A tyrosine on a helix, flanked at the binding site by a methionine and a loop proline, is the landmark of our target, a CoA-binding protein from Bacteroidota. All structures and binding effects here, however believable, are computed rather than measured.

Target sequence: MRESKRTLVIGATPKPERYAYMATEMLHDFGHEVIPYGIKKGAIGEFTILNEWPTDDNFDTITLYINPNIQENFYDRILALKPNRIIFNPGTENLVLTKMAQSQNIVTLEACTLVLLRTNQY

Starting antibody Fv: VH: QVQLVESGGGVVQPGRSLRLSCAASGFTFSSYGMHWVRQAPGKGLEWVAVILVVKNNKYSVDSVKGRFTISRDNSKNTLFLQMNSLRAEDTAVYYCAKDLEASSGFKYMDVWGQGTTVTVSS VL: QSVLTQPPSVSAAPGQKVTISCSGSSSLFEFGHVSWYQQLPGTAPKLLIYDVSKRPSGIPDRFSGSKSGTSTTLGITGLQTGDEADYYCGTLDLKTADLVFGGGTKLTVL

In silico complex, binder last:
């Protein structure tokens, strides 16, 4: 049985064809506690998309579905959550945030969350 | 010089088992993901399975799940494919291949062996 | 049918240029995990192109790759008789984590 990794999905959307939607569902289906966050209102199955920044720091993983330009607005907030790991999904790679995270001993990974889940690497 | 040499192919009846081996040399075997790819007579390439560096995680195409198991012995620089419950449609040349990228790579196959032939026939 | 579609054959004379297309859904190509493999008659495949357009060491620059929309293209210039082979495109399907190949294209050099 795999350990649950409480995960914040940044860039969540109610559109089922988007990777952030699929990742939210797959994280749940693989037994992970998942919090979808984004600016868009709506739901992903049973999960209401959080539109206000979470204040607890109990996330194991933050997985990014927002591009580097949008990420600039989140650097301090992401780092303040003190996750164990940040995943940069394809198209979200950001050397600036990577270096800031690494300086605080946060693991950074350039990978597709769906592939990590399917290959048992999450 | 990177080299991969497959062995263990042969002619077997449906329902039987075979174990393929791939001897690797010329690179740090434990640092790279390894693949099996097959090619039925006169047909195209079909990816079969991969075994990764991280925790020796493995996954395979649906048509062989539950029947084929990829494994590796890093101390002997050897990749294996255990093939159980063989079917006529498993008849193919089986290639082992090294992933191009160290550590987390699993999507490009830069060095291939010469192949070993498996024939499943009554 | 393969989820990646290639023409079954192409031909051209020595010295000419040929392109080989590989098409599929946009979800297969959106993030650039595309590769091309050459298989000479009676031999194992050889990696020609990875990450859409990058060449491994030892692959001459007359082999090129590009991507546009829902397709990717292998270009071969200065055709030689030794280029007669089967050519396969490949990609990582991000939804299944399967590596998938196209059906292959037979290049004949006349």
């Amino acid at each position: 049985m795999r350990e649950s990794k409480r995960t914040l999905v940044i860039g969540a959307t109610p559109k089922p064809e988007r990777y952030a939607y699929m990742a939210t569902e797959m994280l749940h289906d693989f037994g992970h506690e998942v919090i979808p966050y984004g600016i868009k209102k709506g739901a992903i199955g049973e999960f209401t998309i959080l539109n206000e920044w979470p204040t607890d720091d109990n996330f194991d993983t933050i997985t990014l579905y927002i591009n580097p330009n949008i990420q600039e607005n989140f650097y301090d907030r992401i780092l303040a959550l003190k996750p164990n790991r940040i995943i940069f999904n394809p198209g979200t790679e950001n050397l600036v945030l990577t270096k800031m995270a690494q300086s605080q001993n946060i693991v950074t990974l350039e990978a597709c969350t769906l592939v990590l889940l399917r290959t048992n690497q999450y | 010089q990177v080299q991969l040499v497959e062995s263990g192919g042969g002619v077997v009846q449906p329902g039987r088992s075979l174990r393929l081996s791939c001897a690797a040399s010329g690179f740090t075997f434990s640092s790279y993901g390894m693949h099996w790819v097959r090619q039925a007579p006169g047909k195209g390439l079909e990816w079969v399975a991969v075994i990764l560096v991280v925790k020796n995680n493995k996954y395979s195409v649906d048509s062989v799940k539950g029947r084929f198991t990829i494994s590796r012995d890093n101390s002997k620089n050897t990749l294996f494919l255990q093939m159980n419950s063989l079917r006529a449609e498993d008849t193919a040349v089986y290639y082992c291949a090294k992933d191009l990228e160290a550590s987390s790579g699993f999507k490009y196959m830069d060095v291939w062996g010469q192949g070993t032939t498996v024939t499943v026939s009554s | 049918q393969s989820v990646l579609t290639q023409p079954p054959s192409v031909s051209a004379a020595p010295g000419q240029k040929v392109t080989i297309s590989c098409s599929g859904s946009s979800s297969l190509f959106e993030f650039g995990h595309v590769s091309w493999y050459q298989q000479l008659p009676g031999t194992a495949p050889k990696l020609l192109i990875y990450d859409v357009s990058k060449r491994p060491s030892g692959i001459p620059d007359r082999f090129s790759g590009s991507k546009s929309g829902t397709s990717t293209t292998l270009g071969i210039t200065g055709l030689q008789t030794g280029d007669e082979a089967d050519y396969y495109c490949g990609t990582l399907d991000l939804k299944t984590a399967d590596l998938v190949f196209g059906g292959g294209t037979k290049l004949t050099v006349l």

Binder residues are marked HC (heavy chain) or LC (light chain), and unmarked residues are the target's. Numbering runs sequentially along each chain, following no antibody scheme. Initially, the LC loops gather around Y19 and extend to R118, while the HC loops meet V115 and T119 through Q121.

Problem: LC K95, in CDR-L3, rests against M22. What does LC K95->I do?

Solution: Predicted affinity increases, making this candidate the running best. The isoleucine touches both Y19 and M22, its backbone hydrogen-bonds to R118, and LC L92 now meets V115. A branched hydrocarbon probably suits this nonpolar patch better than a flexible, charged lysine.

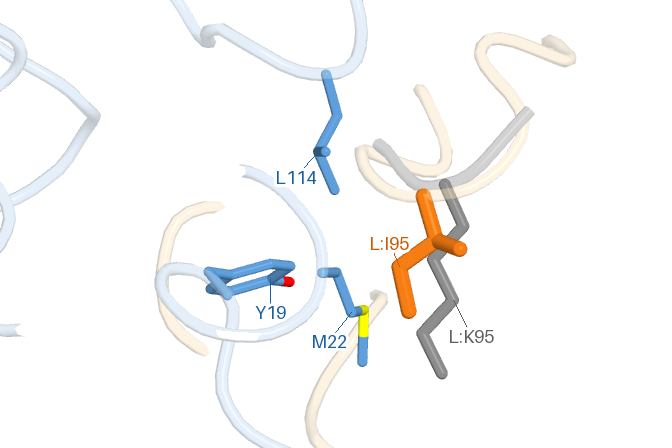
LC K95->I beside Y19, M22 and L114, with the old side chain gray, the new one orange and target residues blue. In every panel, a dashed line is a polar contact in that particular model; the text goes by what most predictions agree on, which may be fewer bonds.

Problem: HC L52 lies against Q121, and LC T96 grazes R118. What follows from HC L52->W with LC T96->S?

Solution: The candidate comes out behind in the prediction. Tryptophan reaches T119 as well as Q121, and serine still grazes R118, so the contacts do not explain the loss.

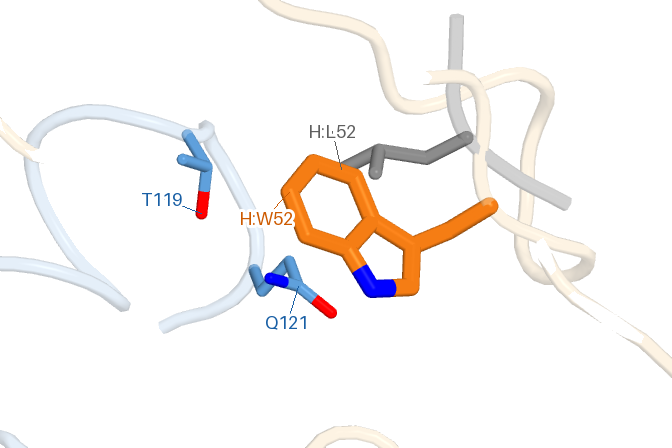
HC L52->W beside T119 and Q121.

Problem: HC N57 hydrogen-bonds to the backbone of T119 and N120, HC S104 brushes Q121, the LC S27 backbone bonds to Y19, and LC A97 touches V115 and R118. How do HC N57->L, HC S104->Y, LC S27->W and LC A97->V fare?

Solution: Predicted affinity decreases sharply, and no reliable binding pose emerges. Added bulk or the loss of the asparagine's amide could be responsible.

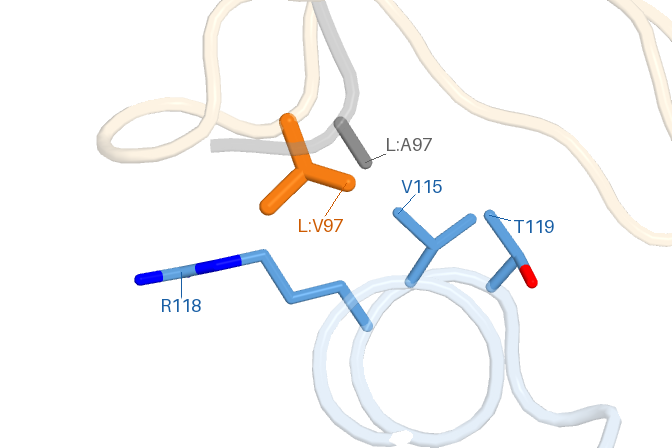
LC A97->V, laid onto the earlier pose, near V115, R118 and T119.

Problem: HC F106 contacts V115 and T119, LC H33 has no steady partner, LC L92 meets V115, and LC I95 spans Y19 and M22. What about HC F106->Y, LC H33->N, LC L92->I and LC I95->V?

Solution: The modelled interface improves, and all four changes carry forward. Tyrosine keeps the old ring's partners, but LC I92 only skims V115, LC V95 loses Y19, and LC L94 loses P90. These thinner contacts leave the gain unexplained.

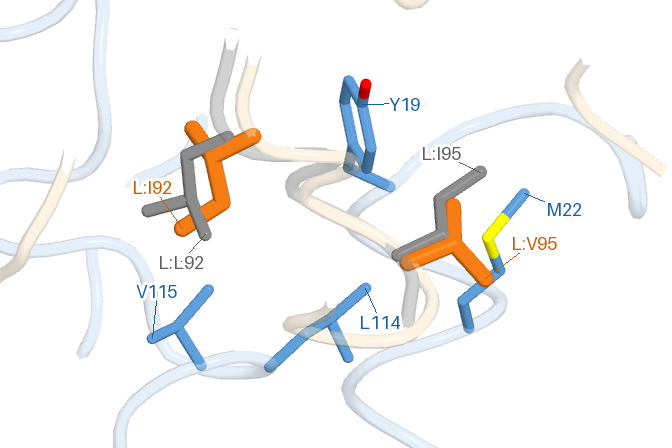
LC I95->V and LC L92->I among Y19, M22, L114 and V115.

Problem: LC I92 skims V115, while LC V95 touches M22 and bonds to R118. What if both revert, through LC I92->L and LC V95->I?

Solution: This candidate comes out ahead in the prediction and becomes the running best. LC L92 makes no steady contact, whereas LC I95 regains Y19. Isoleucine's extra carbon is a plausible cause, though the pair is not separated.

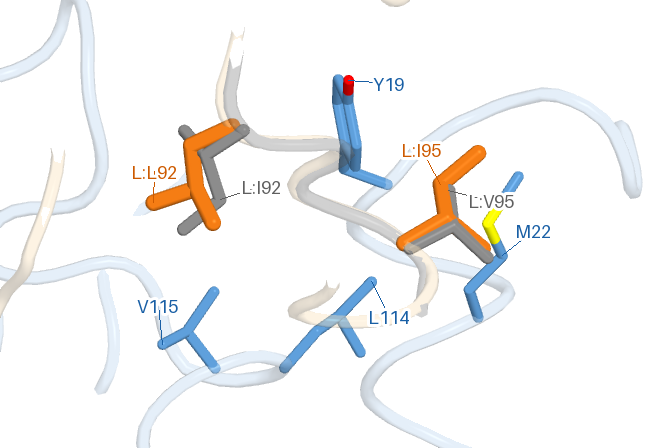
LC V95->I and LC I92->L among Y19, M22, L114 and V115.

Problem: HC Y106 sits against T119, and LC F31 covers Y19, P90 and G91. What happens when one loses a hydroxyl and the other gains one, through HC Y106->F and LC F31->Y?

Solution: The modelled interface deteriorates greatly. HC F106 touches V115 and T119, and LC Y31 keeps all three partners. A hydroxyl may be costly to bury near P90, or the one removed may matter.

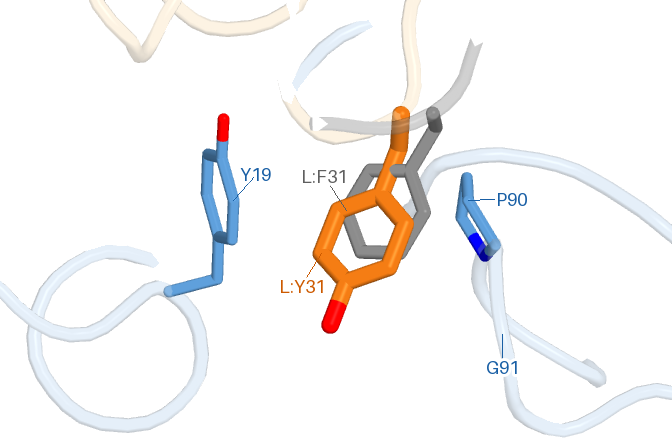
LC F31->Y against Y19, P90 and G91.

Problem: HC N57 bonds to N120, HC Y106 meets T119, and LC F31 and LC I95 share Y19. What comes of HC N57->T, HC Y106->N, LC F31->K and LC I95->L?

Solution: Together they are predicted to diminish binding severely. The binder cannot be placed with confidence, perhaps because two packing rings give way to polar side chains.

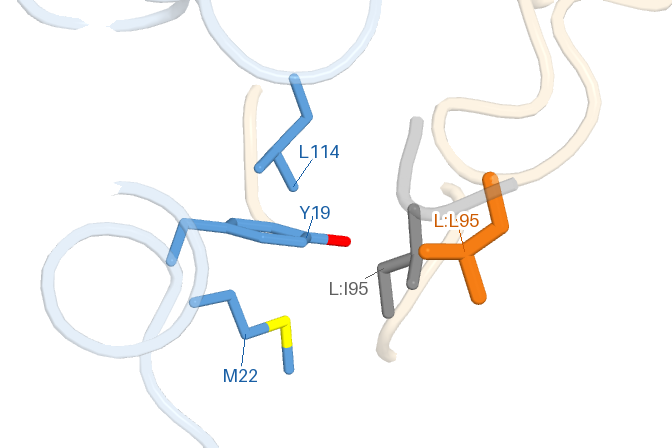
LC I95->L near Y19, M22 and L114.

Problem: LC N33, in CDR-L1, has no lasting contact with the target. Does LC N33->F matter?

Solution: Predicted affinity decreases steeply. With no dependable pose, contacts offer no explanation; the ring may fit poorly among its present neighbours.

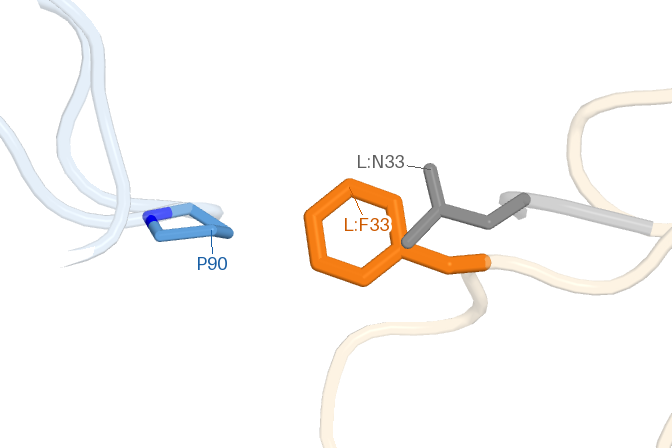
LC N33->F near P90.

Problem: HC S104 brushes Q121, LC L94 touches Y19, P90 and C112, LC I95 spans Y19 and M22, and LC A97 meets V115 and R118. Where do HC S104->M, LC L94->I, LC I95->D and LC A97->Y lead?

Solution: The candidate falls far behind in the prediction, its pose uncertain. A carboxylate on a nonpolar patch and a large ring in alanine's place are both suspects.

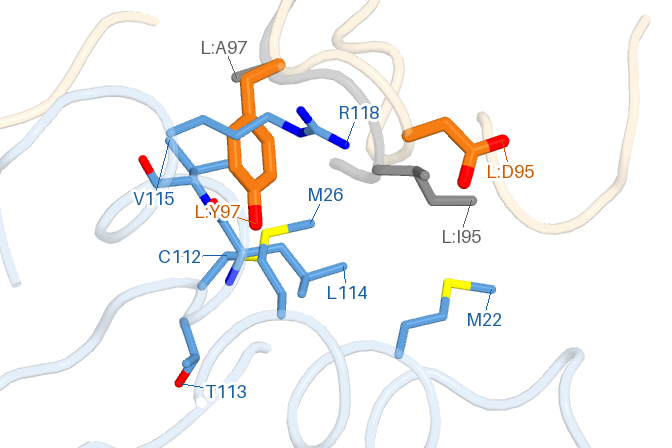
LC I95->D and LC A97->Y, laid onto the earlier pose, near M22, L114, V115 and R118.

Problem: HC L52 leans on Q121, and LC I95 on Y19 and M22. What should we expect of HC L52->N with LC I95->Y?

Solution: The pair is predicted to diminish binding greatly. Asparagine hydrogen-bonds to Q121, while tyrosine keeps M22 and the R118 bond but trades Y19 for M26. The new bond may not repay the lost packing.

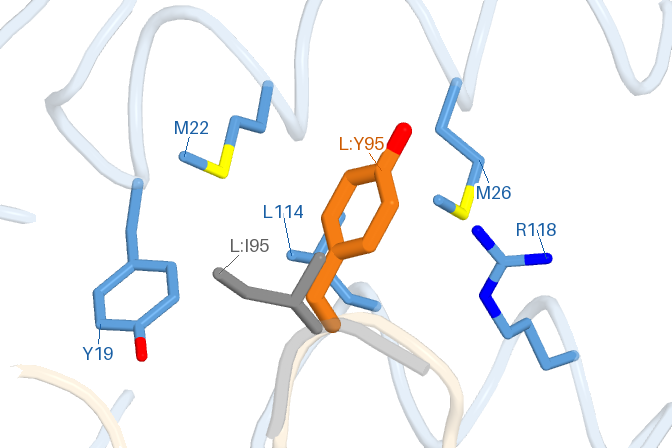
LC I95->Y among Y19, M22, M26 and R118.

Problem: HC L52 contacts Q121, LC E30 grazes Y19, and LC L94 and LC I95 press against that same ring. How do HC L52->Y, LC E30->G, LC L94->F and LC I95->K perform?

Solution: Predicted affinity decreases by a wide margin, and no trustworthy pose appears. Lysine undoes the first candidate's gain, and the two new rings may crowd the interface.

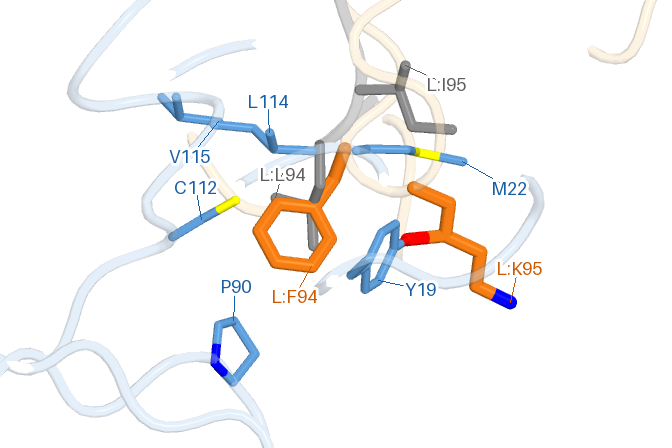
LC L94->F and LC I95->K near Y19, M22, P90 and C112.

Problem: HC N57 nestles against N120 and hydrogen-bonds to its backbone. What does HC N57->T do alone?

Solution: The modelled interface deteriorates. Threonine touches T119 and Q121 but loses the bond, probably because its hydroxyl cannot reach as far as the amide.

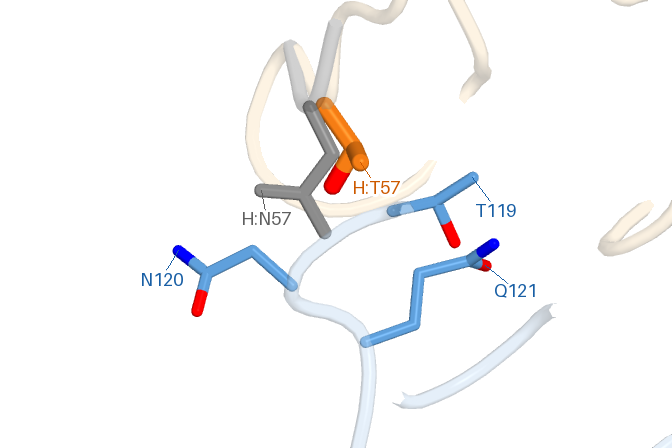
HC N57->T beside T119, N120 and Q121.

Problem: HC K58 has no regular target partner, and LC S27 bonds to Y19 through its backbone. What results from HC K58->G and LC S27->G?

Solution: Predicted affinity is essentially unchanged, and the running best stands. LC G27 keeps the backbone bond, suggesting that neither side chain contributes much.

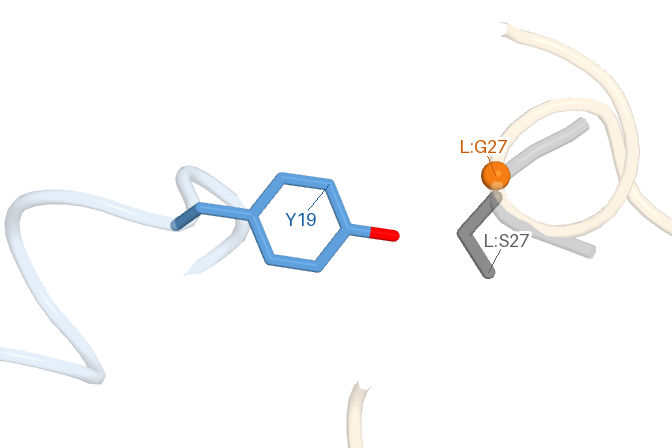
LC S27->G beside Y19.

Problem: Neither HC G105, in CDR-H3, nor LC N33 steadily touches the target. What happens with HC G105->L and LC N33->F?

Solution: The pair is predicted to boost binding and joins the running best. Leucine settles on V115 and phenylalanine on P90. Since LC N33->F alone falls far behind, the leucine makes the difference between those candidates, perhaps by steadying a pose that accommodates the ring. Leucine alone is untested.

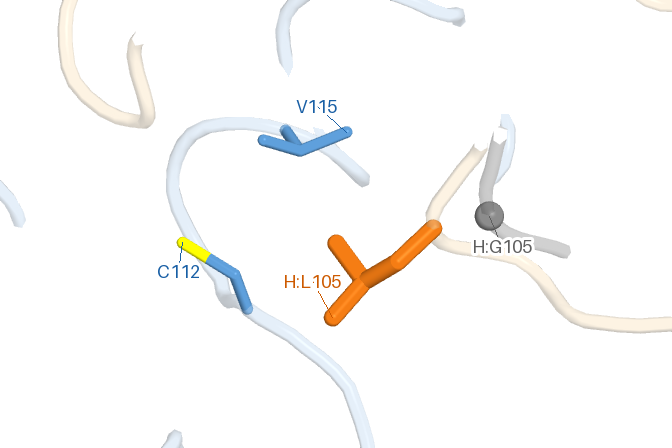
HC G105->L near C112 and V115.

Problem: LC E30 skims Y19, while LC L94 lies against Y19 and C112. What is the effect of LC E30->G with LC L94->A?

Solution: The modelled interface deteriorates badly. Glycine still skims Y19, and alanine keeps Y19 but loses C112. LC F31 shifts from G91 to C112, and LC I95 loses Y19. The leucine probably braces this cluster, although glycine could also loosen CDR-L1.

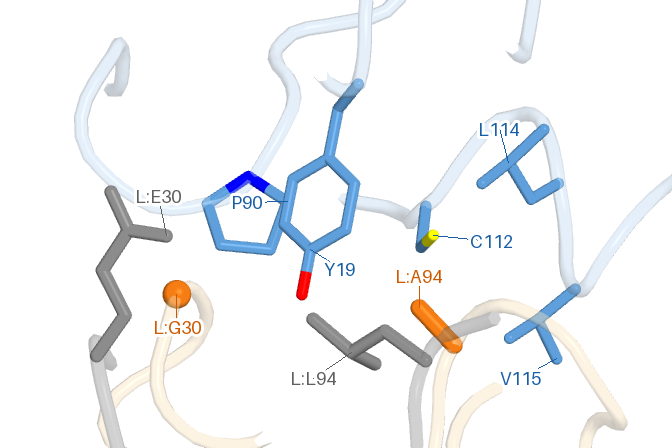
LC L94->A and LC E30->G near Y19, P90 and C112.

Problem: HC L105 touches V115, HC Y106 spans V115 and T119, LC E30 brushes Y19, and LC I95 covers Y19 and M22. What of HC L105->V, HC Y106->W, LC E30->G and LC I95->R?

Solution: This candidate comes out far behind in the prediction and has no well-defined pose. Charge beside M22 and reshaped packing at V115 are possible causes.

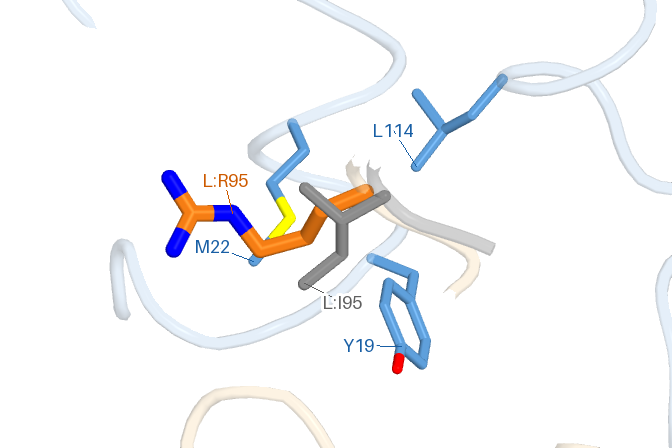
LC I95->R near Y19, M22 and L114.

The best candidate overall, far ahead of the start in the prediction and with a confidently modelled interface, carries HC G105->L, HC F106->Y, LC H33->F and LC K95->I.

Its sequence: VH: QVQLVESGGGVVQPGRSLRLSCAASGFTFSSYGMHWVRQAPGKGLEWVAVILVVKNNKYSVDSVKGRFTISRDNSKNTLFLQMNSLRAEDTAVYYCAKDLEASSLYKYMDVWGQGTTVTVSS VL: QSVLTQPPSVSAAPGQKVTISCSGSSSLFEFGFVSWYQQLPGTAPKLLIYDVSKRPSGIPDRFSGSKSGTSTTLGITGLQTGDEADYYCGTLDLITADLVFGGGTKLTVL

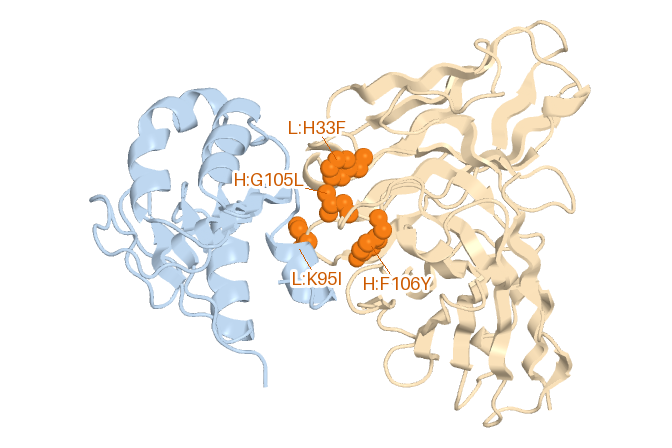
The whole final complex, with the target pale blue, the binder pale orange and side chains that differ from the start as orange spheres.

What, then, does this target want? The predictions favor a nonpolar cluster around Y19: phenylalanine at LC 31 reaching P90 and G91, leucine at LC 94 reaching C112, and isoleucine at LC 95 reaching M22, with its backbone bonded to R118. Around V115 they favor leucine at HC 105, tyrosine at HC 106 and a small alanine at LC 97. Phenylalanine at LC 33 is favored only alongside HC L105. At the polar edge, they favor asparagine at HC 57 for its bond to the N120 backbone, with HC L52 against Q121 and HC Y59 against R118 and T119.

The predictions argue directly against lysine at LC 95 and threonine at HC 57. Less certainly, because the changes come in groups, they discourage other charged or aromatic residues at LC 95, polar groups at LC 31, extra bulk at LC 97, and replacing either LC L94 or HC L52.